Nanobody Design Against an MqsA Family Antitoxin

The target is a type II toxin-antitoxin system MqsA family antitoxin from Chloroflexota.

Target sequence: MTGKLGKGSRCPLCGGRLEWGTATIPFVLPDTVVLVKEVPAEVCQSCHEPYLTGQAVDHITDLLNRLRGLRAEVLIFSYAQFASTAQPIVAAESP

Starting nanobody, numbered sequentially along the chain: DVQLQASGGGSVQAGGSLRLSCVASQNLSSFILMGWYRQVPGSQRERVALILNNRINYAGSVEGRFTISRDNAKNSIYLQMNNLKPEDSAVYYCRARDSGDYWGQGTQVTVSS

Computed backbone of the complex, before any changes:
Amino acid sequence: MTGKLGKGSRCPLCGGRLEWGTATIPFVLPDTVVLVKEVPAEVCQSCHEPYLTGQAVDHITDLLNRLRGLRAEVLIFSYAQFASTAQPIVAAESP
Amino acid sequence: DVQLQASGGGSVQAGGSLRLSCVASQNLSSFILMGWYRQVPGSQRERVALILNNRINYAGSVEGRFTISRDNAKNSIYLQMNNLKPEDSAVYYCRARDSGDYWGQGTQVTVSS
């Protein structure tokens, strides 16, 4: 009902114009830094704040769940690699 | 170590309002993710409203009707649910995450037509 997404696509922080793009987002956990590259987002063209889609949030949340128990201090992922788990792009899986 | 206590559920007629509360046993600033999920028997838990990396995201079905908020001084996360519909009936769970993943015990919301 707020219809805000299409017509009112303005950054709630600064009022700038939002455009579809991608963002690199670090998630700093107490014992791990998870960097996710190329996350789909509406990005403010003025302040560069990214606004993730619900689907991206769900995929990142699922990724963070899968990382429990891993022993790593820094992890780097491209969004497409884990967001497409049903049909992964597997060019490098067979050495 | 982290405990989440959810409350505020109940029965309400369609069009009504409820406010859910979730109190954490530590400062909210330690969490990268906090918010609310819901589950209907036989289905997976679904996202309702989350604060992830300090940004709020709503499920499309509740946007404009539900508002998530936090009170850092009280270590509390809230979900204000307005214009409730029978489809909103579910067990609502609060969630928080740092390197661990913590869930509250759930609170039942029942919306009758």

All structures and binding effects here are computed rather than measured, and may be mistaken.

1. R55I/S99Y is predicted to destabilize the complex. In the binder's CDR2, Arg55 forms a salt bridge with target Glu49 that isoleucine cannot make, while tyrosine adds bulk in CDR3, where Ser99 only grazes the target. The variant has no reliable pose, and either substitution could be responsible.

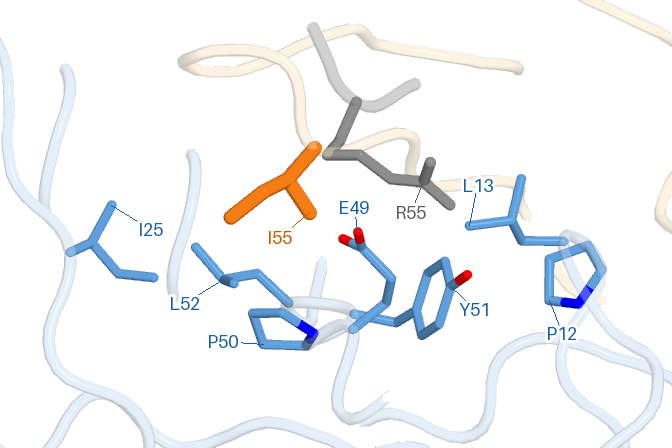
R55I near target Glu49, Pro50 and Tyr51, with the old side chain gray, the new one orange and target residues blue. Only one of the repeated predictions is pictured each time, with dashes for its possible hydrogen bonds; some don't hold up in repeat predictions, and the text doesn't count them.

2. D101Y, in CDR3, is predicted to stabilize the complex and becomes the current lead. Binder Asp101 has a salt bridge with target Arg68, whereas tyrosine only brushes that residue. The pose shifts, costing binder Asn57 a hydrogen bond but moving binder Arg97 away from Arg68 and against target Leu29. Relief of like-charge repulsion may explain the gain.

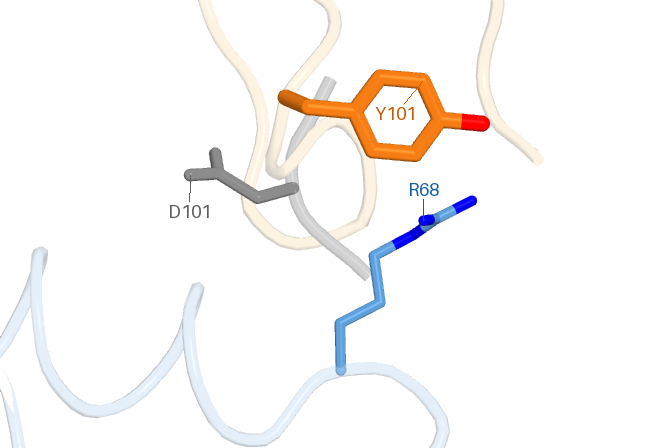
D101Y beside target Arg68, with the old binder superimposed on the new pose.

3. With L33G/I56L, the prediction is strong destabilization, and no dependable pose emerges. Leu33 in CDR1 rests against target Thr61, while Ile56 in CDR2 hardly reaches the target. Removing the leucine side chain is the likelier cause, although it is not tested alone.

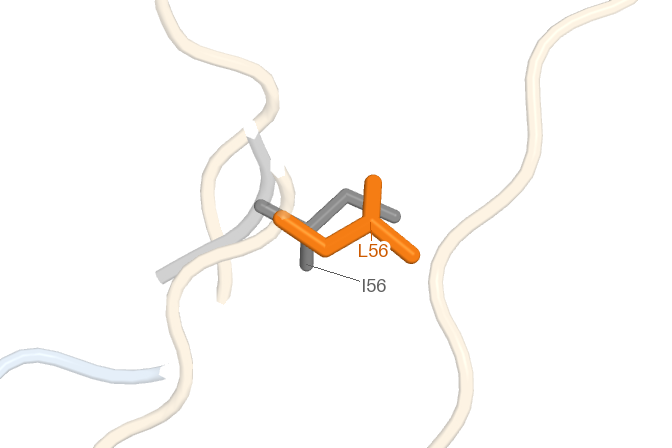
I56L superimposed on the earlier pose, with no target residue close enough to show.

4. L52G alone is predicted to destabilize the complex greatly. Leu52 in CDR2 lies against target Phe27, and with glycine the binder cannot be placed with confidence. This aromatic ring apparently needs a hydrophobic partner, though glycine may also loosen the loop.

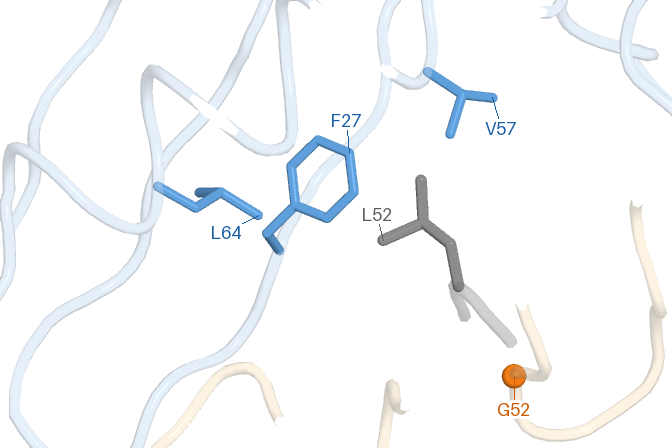
L52G superimposed on the earlier pose, near target Phe27, Val57 and Leu64.

5. S99G/Y101D is expected to destabilize the complex. Binder Gly99 skims target Pro30 and Arg68, where serine had no steady contact, and the restored Asp101 does not recover its salt bridge. Binder Arg55 gains contact with target Pro50, but binder Arg97 leaves target Leu29, perhaps undoing the benefit of variant 2.

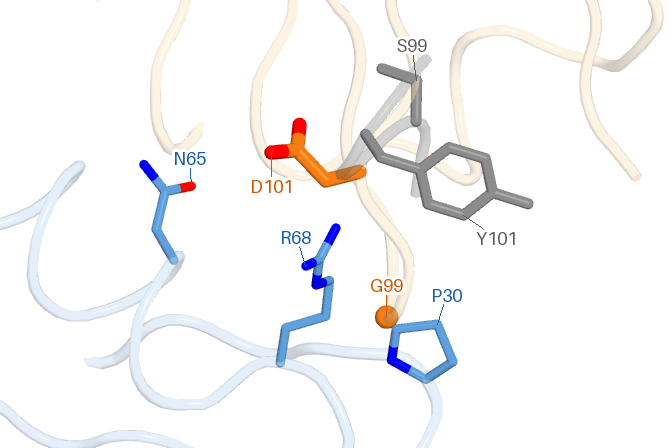
Y101D and S99G near target Pro30, Asn65 and Arg68, with the old binder superimposed on the new pose.

6. A large predicted destabilization follows L52V/Y101L, which yields no trustworthy pose. Valine is shorter than binder Leu52 and may not reach target Phe27. However, the binder also loses Tyr101, with its light contact to target Arg68, so the effects cannot be separated.

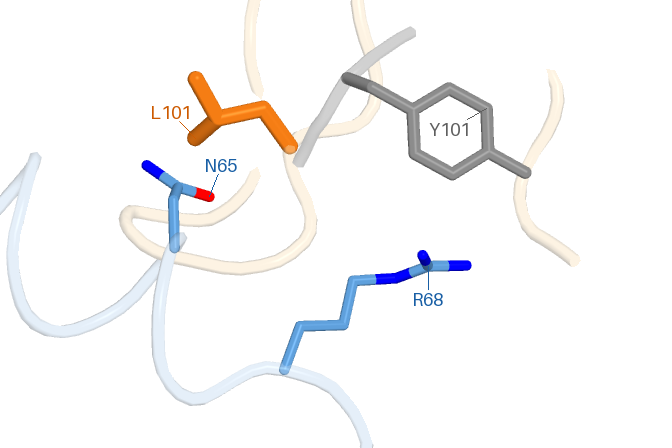
Y101L superimposed on the earlier pose, near target Asn65 and Arg68.

7. R55Q/R97I is predicted to stabilize the complex greatly and becomes the current lead. Binder Gln55 trades the salt bridge for hydrogen bonds to target Glu49 and the Pro50 backbone, and leans on Tyr51. An amide, both donor and acceptor, suits such a strand. Binder Ile97 has no steady contact, giving up arginine's interactions with target Leu29 and Asp31. In the shifted pose, binder Asn57 and Tyr101 hydrogen-bond to the backbones of target Leu52 and Leu64, respectively. Either substitution may drive the gain.

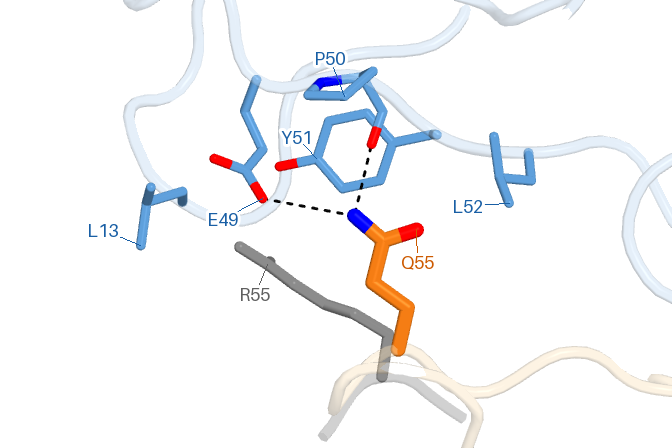
R55Q beside target Glu49, Pro50, Tyr51 and Leu52.

8. D98E/S99R/Y101P is predicted to destabilize the complex severely, leaving no credible pose. Binder Asp98 and Ser99 both touch target Pro30, and longer side chains may crowd it. Proline also removes the ring and hydroxyl of Tyr101, which in the current lead engages target Leu64, Asn65 and Arg68.

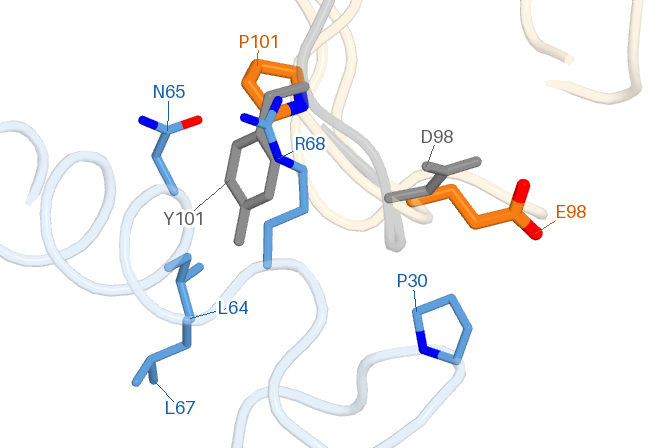
Y101P and D98E near target Pro30, Leu64, Asn65 and Arg68.

9. The combination L52I/S99G/Y101D is predicted to stabilize the complex and is carried forward as the current lead. Binder Ile52 keeps leucine's contacts with target Phe27 and Val57. As the pose shifts, CDR3 leaves target Pro30: Gly99 makes a backbone-to-backbone hydrogen bond with target Gly69, Asp101 exchanges tyrosine's contacts for a hydrogen bond to target Asn65, and Ile97 settles against target Leu64. S99G/Y101D was unfavorable in variant 5, so its effect seems to depend on the residues at 52, 55 or 97.

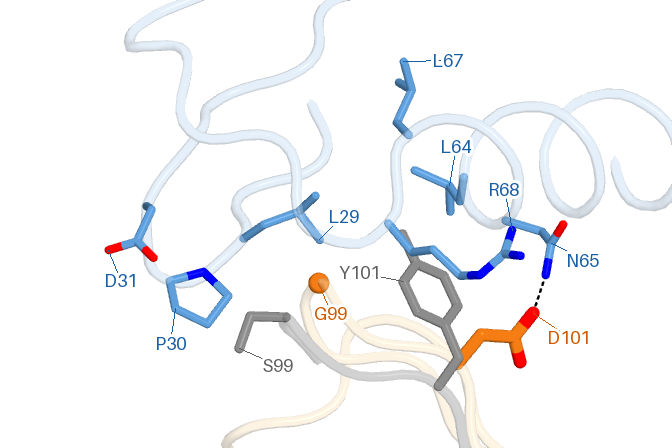
Y101D and S99G near target Pro30, Leu64, Asn65 and Arg68.

10. The double reversion I52L/I97R is predicted to destabilize the complex sharply. Binder Leu52 touches the same residues as isoleucine. Binder Arg97 hydrogen-bonds to target Asn65 and the Leu64 backbone, but brings its positive charge close to target Arg68, and the hydrogen bonds of binder Gly99 and Asp101 disappear. This suggests that arginine disrupts CDR3, although position 52 may contribute.

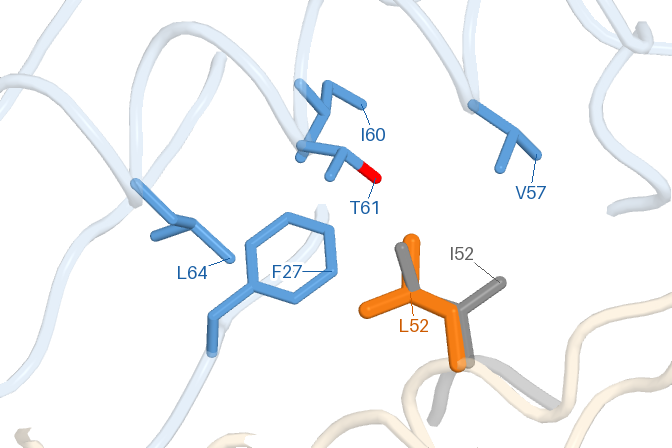
I52L among target Phe27, Val57, Ile60, Thr61 and Leu64.

11. For N57T/A59V, both in CDR2, the model predicts a destabilized complex. Binder Thr57 still touches target Val57 but lacks asparagine's hydrogen bond to the backbone of target Leu52. Neither residue at binder position 59 makes steady contact, so the missing bond is the more plausible cause.

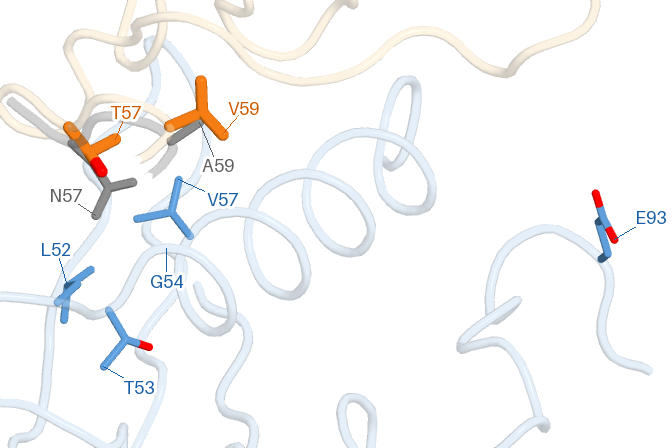
N57T and A59V near target Leu52, Thr53, Gly54 and Val57.

12. Q55W is predicted to destabilize the complex substantially. The binder's tryptophan spreads over target Ile25, Glu49, Pro50 and Leu52 and retains a hydrogen bond to Glu49. It lacks glutamine's bond to the Pro50 backbone, however, and binder Gly99 loses its bond to target Gly69. Extra hydrophobic surface apparently cannot replace these polar contacts.

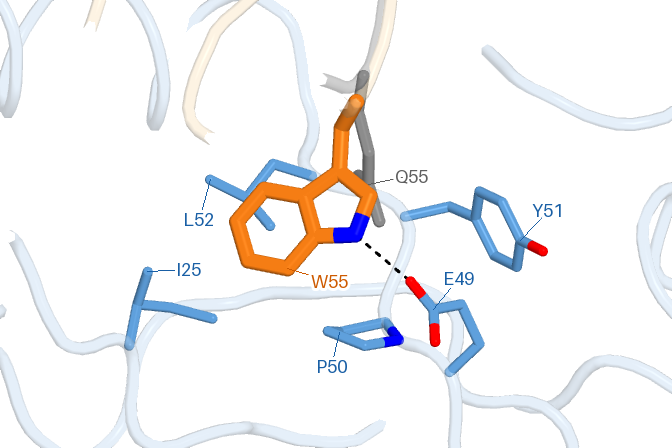
Q55W beside target Ile25, Glu49, Pro50, Tyr51 and Leu52.

13. I32V leaves the predicted stability essentially unchanged, and the current lead retains Ile32. The shorter CDR1 side chain still meets target Phe27 and Leu29 but no longer reaches Leu64, a contact that seems dispensable.

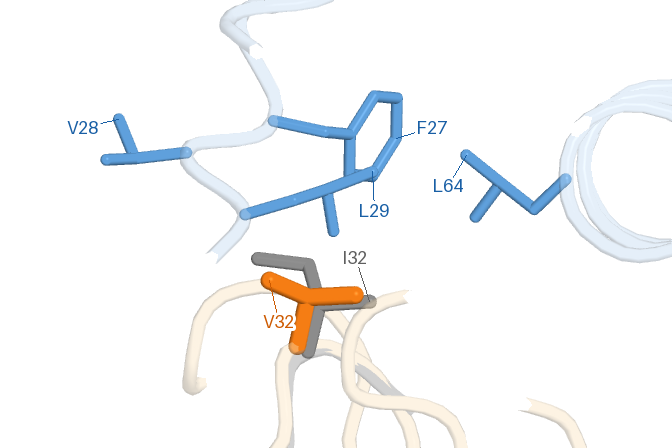
I32V near target Phe27, Val28, Leu29 and Leu64.

14. N53P/N57H/I97V is expected to destabilize the complex strongly. Binder Pro53 stays against target Phe27 but, having no donor, loses asparagine's hydrogen bond to the Pro26 backbone. Binder His57 preserves the bond to target Leu52, while Val97 falls short of target Leu64. The pose shifts, separating binder Ile52 from Phe27 and breaking both Gln55 hydrogen bonds. No single substitution can be blamed.

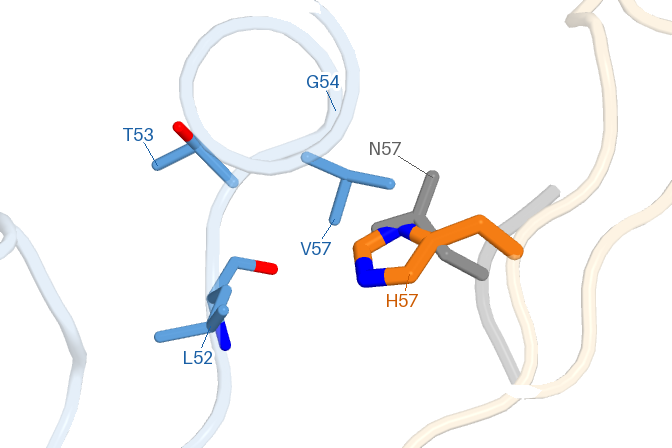
N57H near target Leu52, Thr53, Gly54 and Val57.

15. Marked destabilization is predicted for Y58F/A59I/D101S, which adopts a different pose. Binder Phe58 meets target Thr53, Gly54 and Val57, where tyrosine had no steady contact, and position 59 remains unengaged. Binder Ser101 loses aspartate's hydrogen bond to target Asn65. The contacts alone do not explain so large a change.

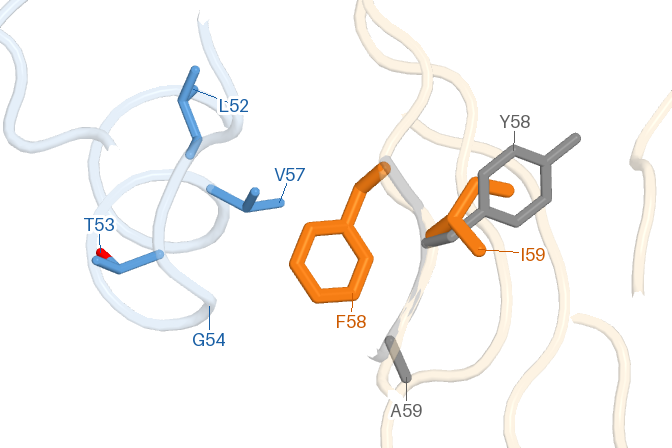
Y58F and A59I near target Leu52, Thr53, Gly54 and Val57, with the old binder superimposed on the new pose.

16. I32N/N53L/N57W is predicted to destabilize the complex greatly and gives no reliable pose. It puts a polar amide in place of binder Ile32, which faces hydrophobic target Phe27, Leu29 and Leu64. It also replaces the two binder asparagines that hydrogen-bond to the target backbone with larger, hydrophobic residues. Any of these mismatches could contribute.

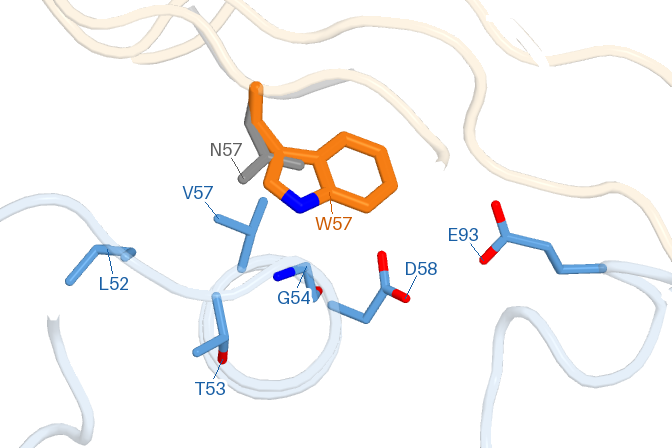
N57W superimposed on the earlier pose, near target Leu52, Thr53, Gly54 and Val57.

The best design is variant 9, whose net substitutions are L52I/R55Q/R97I/S99G. It has a confidently modelled interface and is predicted to form a far more stable complex than the starting nanobody.

Final sequence: DVQLQASGGGSVQAGGSLRLSCVASQNLSSFILMGWYRQVPGSQRERVALIINNQINYAGSVEGRFTISRDNAKNSIYLQMNNLKPEDSAVYYCRAIDGGDYWGQGTQVTVSS

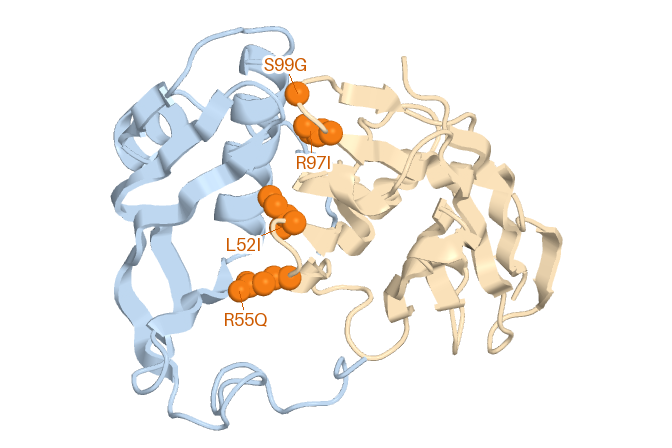
The final complex, with the target pale blue, the binder pale orange and side chains that differ from the start as orange spheres.

Against this target, the predictions favor a hydrophobic center flanked by hydrogen bonds. The target surface formed by Phe27, Leu29, Val57, Thr61 and Leu64 suits aliphatic binder residues: isoleucine or valine at 32, leucine at 33, isoleucine or leucine at 52, and isoleucine at 97.

Along the target's strands, they favor amides, with binder Asn53 bonding to the Pro26 backbone, Gln55 to Glu49 and the Pro50 backbone, and Asn57 to the Leu52 backbone. In CDR3, Gly99 and Asp101 pair with target Gly69 and Asn65, but are favored only alongside the other substitutions. Framework Arg47 forms salt bridges with target Asp58 and Glu93, though it is never varied.

The predictions argue against glycine at binder position 52, tryptophan at 55 and, less directly, a positive charge at 97 near target Arg68. They also caution against giving up hydrogen bonds to the target backbone for added bulk.